# A nanobody against an integration host factor-like helix-two turn-helix domain

The nanobody covers a helix near the target's C-terminus and the proline-rich tail that follows it, reaching onto neighboring loops and helices. The surface mixes nonpolar side chains, charged groups and exposed backbone. The target is an integration host factor-like helix-two turn-helix domain-containing protein from an unclassified Pseudonocardia, and the sequence may represent one domain of it.

Target sequence: MALPHLAANERAAALDKALAARRERAAVKARLRRSETSVEDVLNQAQTNDALQQIKVVELLLALPNFGNHRATALMQRLRIAPNRRIRGLGRRQREALRIEYPRP

Starting nanobody (VHH): EVQLQESGGGLVQAGGSLRLSCAASGSTFNIYMMGWYRQAPGKQREVVAVIQRDGKTKYVDSVKGRFTISRDNAKNTVYLQMNSLKPEDTAVYYCNVRGGYGIPEQEWGKGTLVTVSS

Modelled complex:
Amino acid sequence: MALPHLAANERAAALDKALAARRERAAVKARLRRSETSVEDVLNQAQTNDALQQIKVVELLLALPNFGNHRATALMQRLRIAPNRRIRGLGRRQREALRIEYPRP
Amino acid sequence: EVQLQESGGGLVQAGGSLRLSCAASGSTFNIYMMGWYRQAPGKQREVVAVIQRDGKTKYVDSVKGRFTISRDNAKNTVYLQMNSLKPEDTAVYYCNVRGGYGIPEQEWGKGTLVTVSS
């Protein structure tokens, strides 16, 4: 993403931060795929991690093993989570439900 | 294929207690998590409590201190002891079981109605 109104050194630093955030989100999704972390843990970590706050909820769910598009859609519809919702945009009851239903083992 | 059989619902006055039971039968070897959900008229089905194979539990805030979930792994049965019932607890209660993460194909029970009158 282009960041207008910034000096060249500020734009380079912003790009580095954006790339690091993207790598961190990919790493978290890989850990979910390998069952090395849980939805509860990711939601808790996101409280203090802006990079994780930007993960789409659908991408989070699809990272789980054996969790396809149909299951992700059905769960999000039941919890009234909009299709493009990011972790940052989850309400308190939606977070509570996800933590309870997909807990740390 | 897992079959779920629920029991224990009924009509009770506010402040009263009920105990729900749900027995799972069939292909039960992979049951990891058991839980209770409820659906009040006009609302979506929502989680109430869950219990993992090792006994770890979680509860929705509105029932903490009043409801207790437990399980008997030998019988593949989950229980919900509901104390200090309030009219707001009125709902159809459903049990659910799951094998592992991301396996939503475990069936829901038929539900048991709990009515709490004032």
């Amino acid at each position: 993403m282009a960041l207008p109104h910034l000096a060249a050194n500020e734009r380079a630093a912003a790009l580095d931060k954006a790339l690091a955030a993207r790598r961190e989100r990919a790493a978290v999704k890989a850990r979910l795929r390998r069952s090395e972390t849980s939805v509860e843990d990711v939601l808790n970590q996101a409280q203090t991690n802006d990079a994780l706050q930007q993960i789409k909820v659908v991408e989070l769910l699809l990272a789980l093993p054996n969790f396809g598009n149909h299951r992700a859609t059905a769960l999000m519809q039941r919890l009234r989570i909009a299709p493009n919702r990011r972790i940052r945009g989850l309400g308190r009851r939606q977070r509570e439900a996800l933590r309870i239903e997909y807990p740390r083992p | 294929e897992v079959q779920l059989q629920e029991s224990g619902g009924g009509l009770v006055q506010a402040g009263g207690s009920l105990r729900l039971s749900c027995a799972a039968s069939g292909s039960t070897f992979n049951i990891y998590m058991m839980g209770w959900y409820r659906q009040a008229p006009g609302k979506q089905r929502e989680v109430v409590a869950v219990i993992q194979r090792d006994g770890k539990t979680k509860y929705v805030d509105s029932v903490k201190g009043r409801f207790t979930i437990s399980r008997d792994n030998a019988k593949n049965t989950v229980y919900l002891q509901m104390n200090s019932l309030k009219p707001e607890d009125t709902a159809v209660y459903y049990c659910n079981v799951r094998g592992g993460y991301g396996i939503p194909e475990q069936e829901w029970g038929k539900g048991t109605l709990v009515t709490v009158s004032s």

All structures and effects on binding come from computation, not from experiment. Residues are numbered sequentially along each chain, not by an antibody scheme. Every substitution is in the binder, and each variant is compared with its parent, the best design up to that point.

## CDR1 and CDR2 along the target's tail

K56R changes a CDR2 lysine that hydrogen bonds to the backbone of target P105. Predicted binding is improved, and the variant becomes the parent. The arginine bonds to the backbone of both target R104 and P105, probably because its guanidinium group spreads donors more widely than a lysine amine can. Elsewhere, binder Q44 loses its hydrogen bond to target R80, and binder Q52 its packing against target P105.

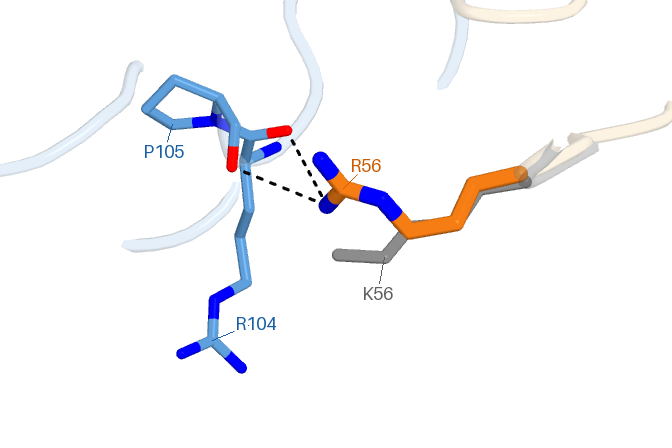
K56R beside target R104 and P105, with the old side chain in gray, the new one in orange and target residues in blue. Only one of the repeated predictions is pictured each time, with dashes for its possible hydrogen bonds; some don't hold up in repeat predictions, and the text doesn't count them.

Y32W and M33L are made together in CDR1, where the tyrosine only grazes target R104 and P105 and the methionine rests on target E101 and P103. This variant is expected to be a stronger binder, and both substitutions are carried forward. W32 lies against target P103 and P105, L33 keeps the P103 contact, and binder Q52 regains P105. A broad indole ring plausibly suits the prolines, although neither substitution can be credited alone.

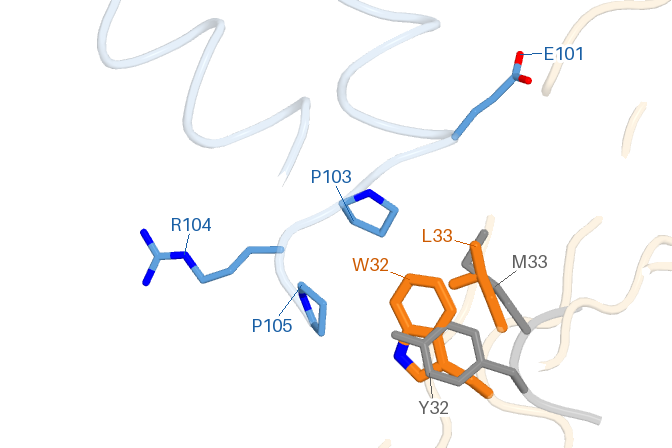
Y32W and M33L with target E101, P103, R104 and P105.

V50I and R56W alter two CDR2 residues, the valine that sits against target I100 and the arginine that bonds to the tail's backbone. Predicted binding is sharply reduced, and no reliable pose emerges. Tryptophan cannot reproduce arginine's array of donors, and isoleucine may crowd target I100, but either could be responsible.

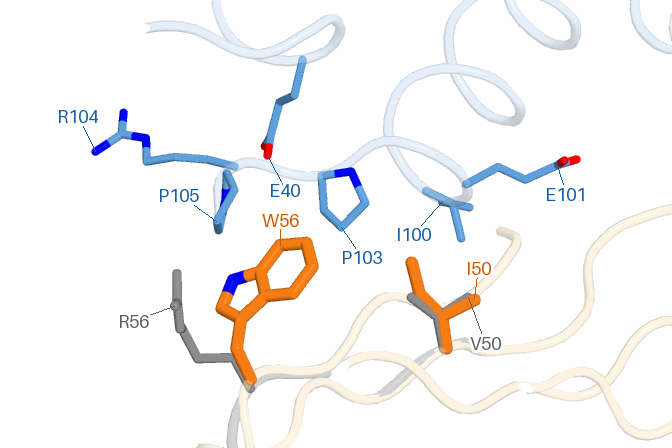
V50I and R56W overlaid on the parent's pose, near target E40, I100 and P103 to P105.

## CDR3 and the flanking CDR2 positions

P104D replaces a CDR3 proline that leans on target N66. Predicted binding is essentially unchanged, so the parent is retained. D104 forms a salt bridge and a backbone hydrogen bond with target R71, and binder E46 pairs with target R93. The cost of shedding water from these charges may cancel what the pairs provide.

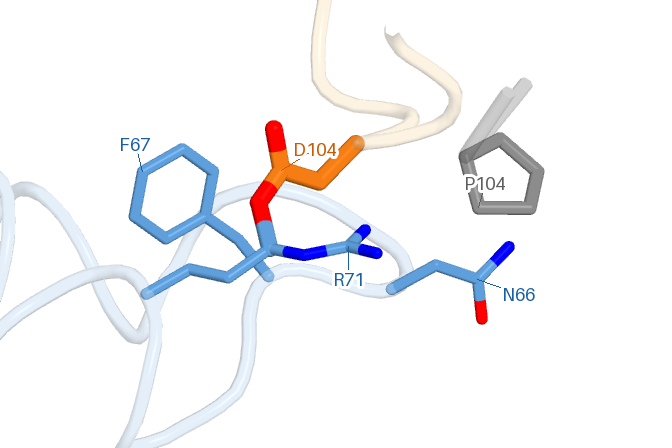
P104D with target N66, F67 and R71.

P104I puts a branched, nonpolar side chain in place of the same proline beside target N66. The variant is expected to bind about as well as the parent. Isoleucine keeps that contact, and the backbone of binder I103 gains a hydrogen bond to target R71. The loop apparently does not depend on proline's rigidity.

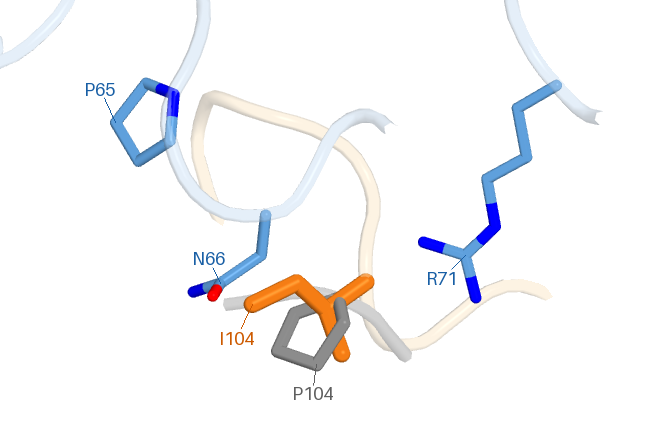
P104I near target P65, N66 and R71.

The next variant combines R56K with Y101R. Binder R56 bonds to the backbone of target R104 and P105, while Y101, in CDR3, lies against target S38, Y102 and P105 and bonds to the backbone of Y102 and P103. There is little change in predicted binding. K56 holds only target P105, R101 meets target S35, and binder P104 gains a backbone bond to target R71. Given the earlier gain from K56R, arginine's advantage may depend on context or be offset here.

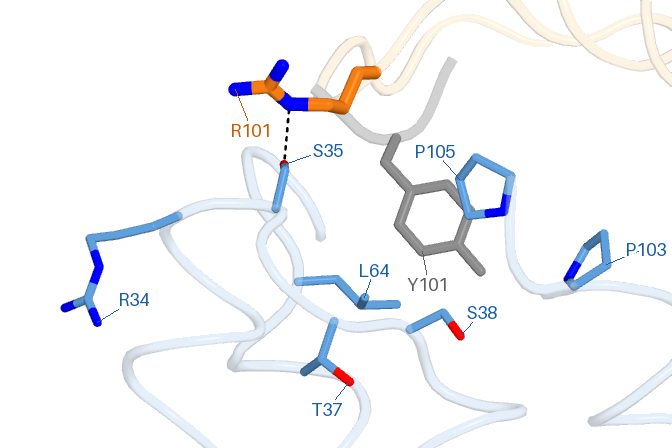
Y101R among target R34, S35, T37, S38, P103 and P105.

Y59L is paired with P104I, replacing a CDR2 tyrosine that brushes target E96 and I100 along with the proline on target N66. Predicted binding stays level. L59 only just reaches target I100 and I104 preserves the N66 contact, so the interface seems to gain and lose little.

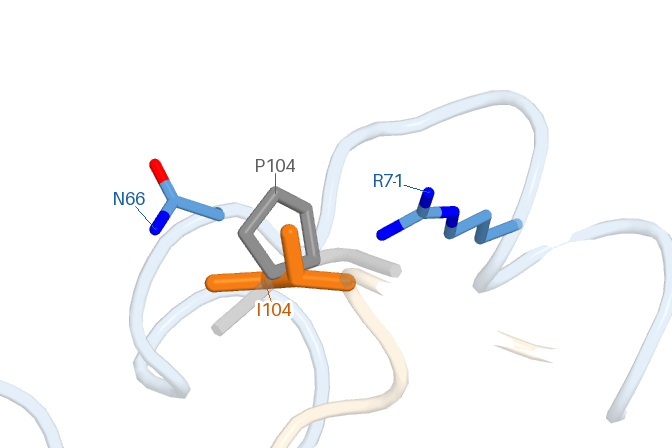
P104I beside target N66 and R71.

## The patch around target I100 and P103

L33N exchanges the CDR1 leucine resting on target P103 for a polar residue of similar size. The result is expected to be a much weaker binder. Asparagine makes only marginal contact with P103, binder W32 loses its packing on both target prolines, and the backbone bond from binder R45 to target R78 disappears. New contacts from binder Q44 and Q52 do not compensate. A nonpolar residue at 33 probably both covers P103 and helps seat the neighboring tryptophan.

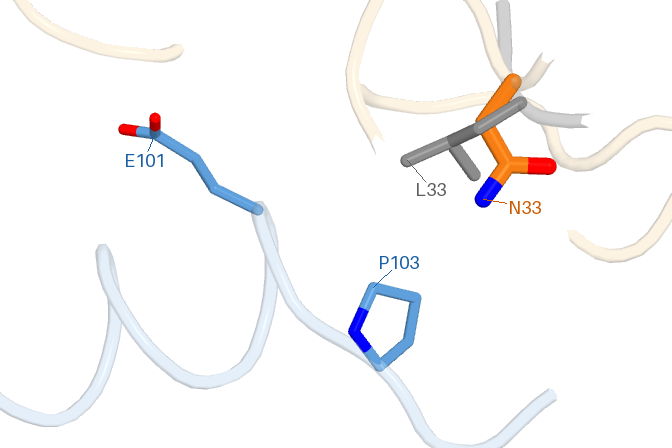
L33N with target E101 and P103.

K58L and Y101F remove polar groups from two positions. The CDR2 lysine forms a salt bridge with target E40 and lies across I100 and P103, and the tyrosine packs against the tail and bonds to its backbone. Predicted binding is about the same. L58 keeps the nonpolar contacts, and F101 touches target S35, S38 and P105. Binder R56 leaves the tail's backbone to pair with target E40, which may make up for the lysine, though it also comes near the like charge of target R104.

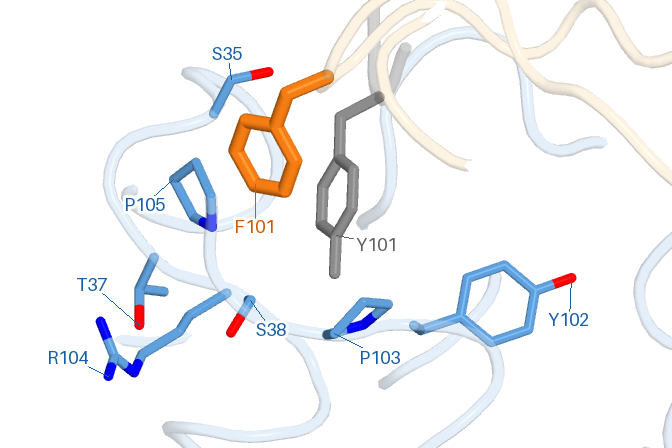
Y101F with target S35, T37, S38 and Y102 to P105.

K58M, made alone, replaces the lysine that spans target E40, I100 and P103. Again, predicted binding is unchanged. Methionine settles against target R99 and I100, and binder V60 also meets I100. The salt bridge thus appears dispensable when a nonpolar chain still covers I100.

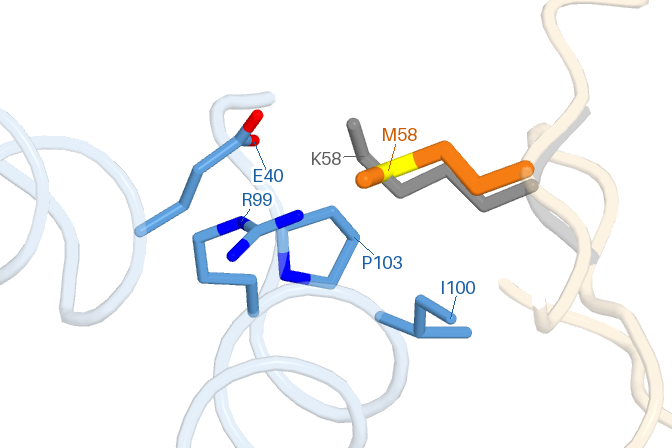
K58M among target E40, R99, I100 and P103.

Y101I and P104E change both the CDR3 tyrosine on the target's tail and the proline on target N66. The variant is expected to be neither a stronger nor a weaker binder. I101 retains only the contact with target P105, and E104 skims target N66 and R71 without forming a salt bridge. The lost contacts seem to contribute little overall.

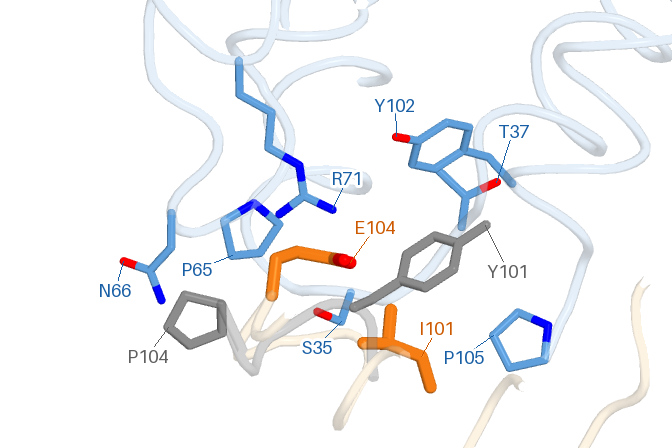
Y101I and P104E near target S35, T37, N66, R71, Y102 and P105.

L33V shortens the leucine on target P103, while V50W enlarges the valine on target I100. Predicted binding is greatly reduced, and the complex cannot be modelled with confidence. Valine may fall short of P103, and tryptophan may not fit against I100. Both variants that enlarge position 50 fare badly, but each carries a second substitution, so a size limit remains an inference.

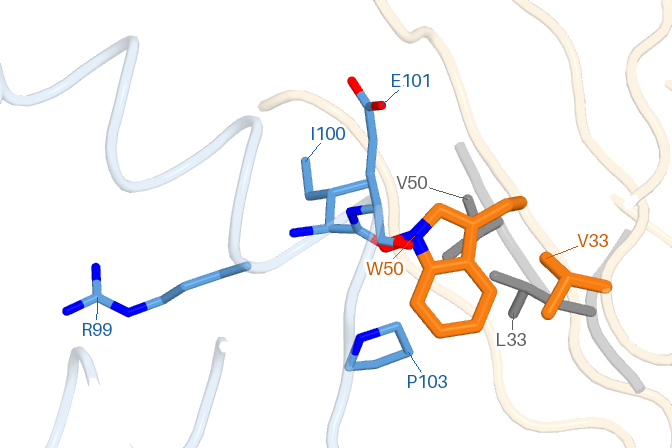
L33V and V50W with target R99, I100, E101 and P103.

## The CDR2 and CDR3 edges

Y59M replaces the tyrosine at the fringe of target E96 and I100 with a flexible, nonpolar residue. No real change in binding is predicted. Methionine scarcely reaches I100, and added packing by binder Q44 on target R80 and binder V60 on target I100 brings no evident benefit.

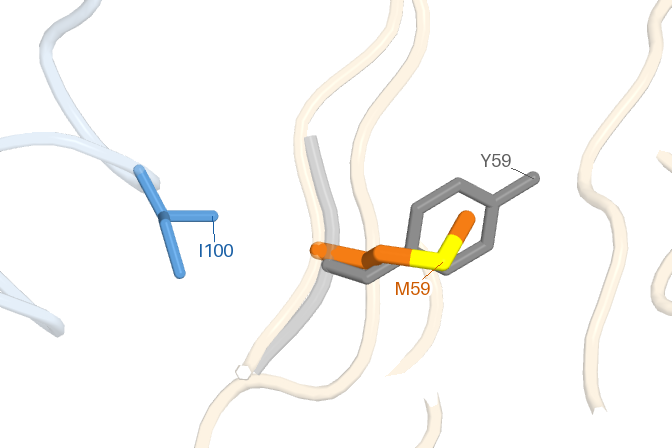
Y59M with target I100.

Y59I places a β-branched residue at the same site, where tyrosine lightly touches target E96 and I100. Predicted binding matches that of the parent. Isoleucine also stays at the margin of I100, probably too far out for its shape to matter.

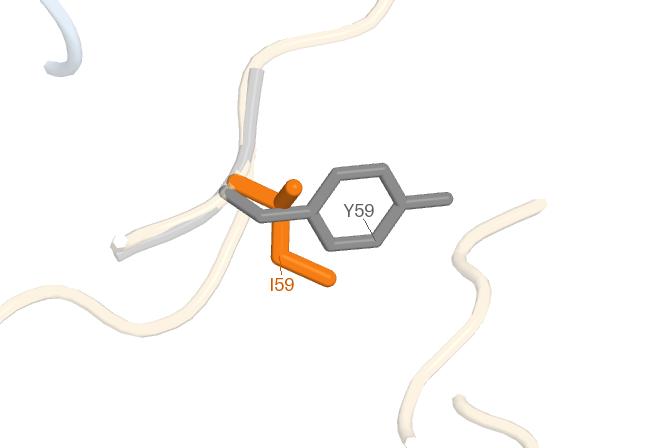
Y59I, with no target residue close enough to be drawn.

Y59K and Y101W replace that peripheral tyrosine and the one bonded to the backbone of target Y102 and P103. This pair leaves predicted binding unchanged. K59 remains at the fringe, while W101 spreads over target S35, E36, T37, S38 and P105 and loses the backbone bonds. Wider coverage of this mostly polar stretch may be worth little.

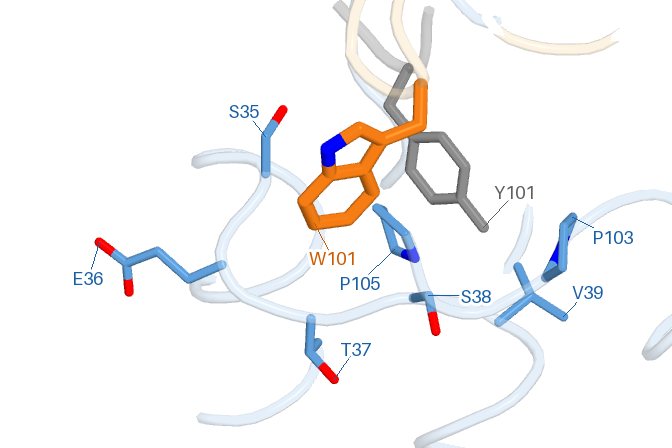
Y101W against target S35 to V39, P103 and P105.

P104S substitutes a small polar residue for the proline on target N66. The variant is expected to bind much as the parent does. Serine hardly touches target N66 or R71, and the backbone of binder I103 bonds to R71. As with the other replacements here, the side chain seems to matter little.

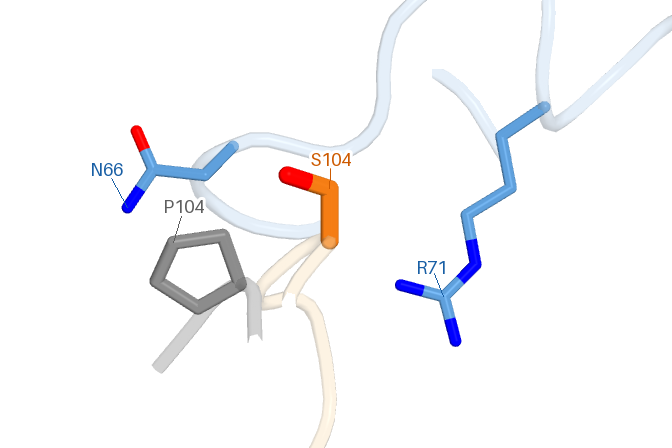
P104S near target N66 and R71.

Y101M removes the aromatic ring that contacts target S38, Y102 and P105, together with the residue's bonds to the tail. Predicted binding is effectively unchanged, even though methionine only brushes target S35 and P65. The contacts do not explain why so large a loss is tolerated.

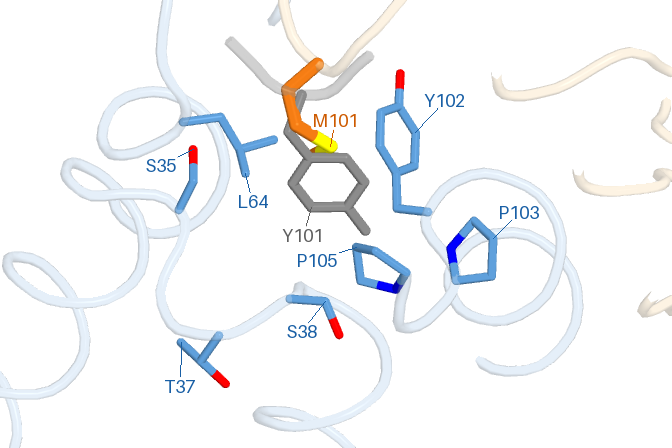
Y101M among target S35, T37, S38, L64, Y102, P103 and P105.

## The whole interface

The best design carries Y32W, M33L and K56R. It is expected to be a stronger binder than the starting nanobody, and its interface is modelled with confidence.

Final sequence: EVQLQESGGGLVQAGGSLRLSCAASGSTFNIWLMGWYRQAPGKQREVVAVIQRDGRTKYVDSVKGRFTISRDNAKNTVYLQMNSLKPEDTAVYYCNVRGGYGIPEQEWGKGTLVTVSS

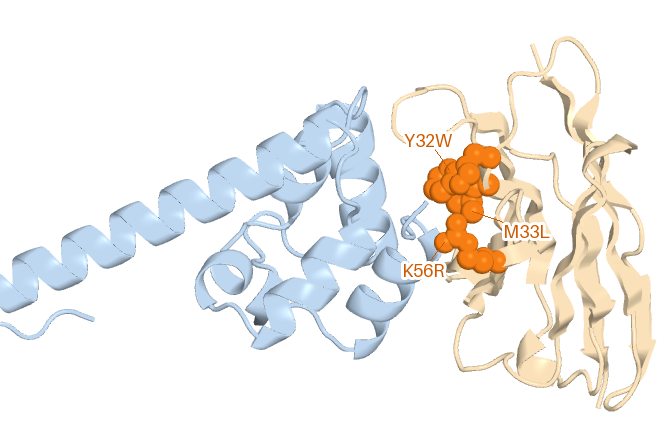
The final complex, with the target in pale blue, the binder in pale orange and the side chains that differ from the start as orange spheres.

## What this target wants from a binder

The predictions favor nonpolar cover for the tail's prolines, P103 and P105, supplied by tryptophan at binder position 32 together with leucine at 33. They also favor hydrogen-bond donors for the backbone of target R104 and P105. Arginine at binder position 56 serves this role, although lysine is tolerated alongside Y101R.

In the modelled complex, the target's helix is held by binder V47 and V50 against I100, Y37 and R98 bonded to target E101, and D61 paired with target R92. Of these binder residues only V50 is varied, so the importance of the others rests on the structure alone.

Binder position 58 accepts lysine, methionine or, with Y101F, leucine, all of which cover target I100. Positions 59, 101 and 104 tolerate varied chemistry, and neither a salt bridge to target R71 nor wider packing around target S35 improves predicted binding. The clearest thing to avoid is a small polar residue such as asparagine at binder position 33. The predictions also disfavor V50I with R56W and L33V with V50W, which argues for keeping position 50 compact.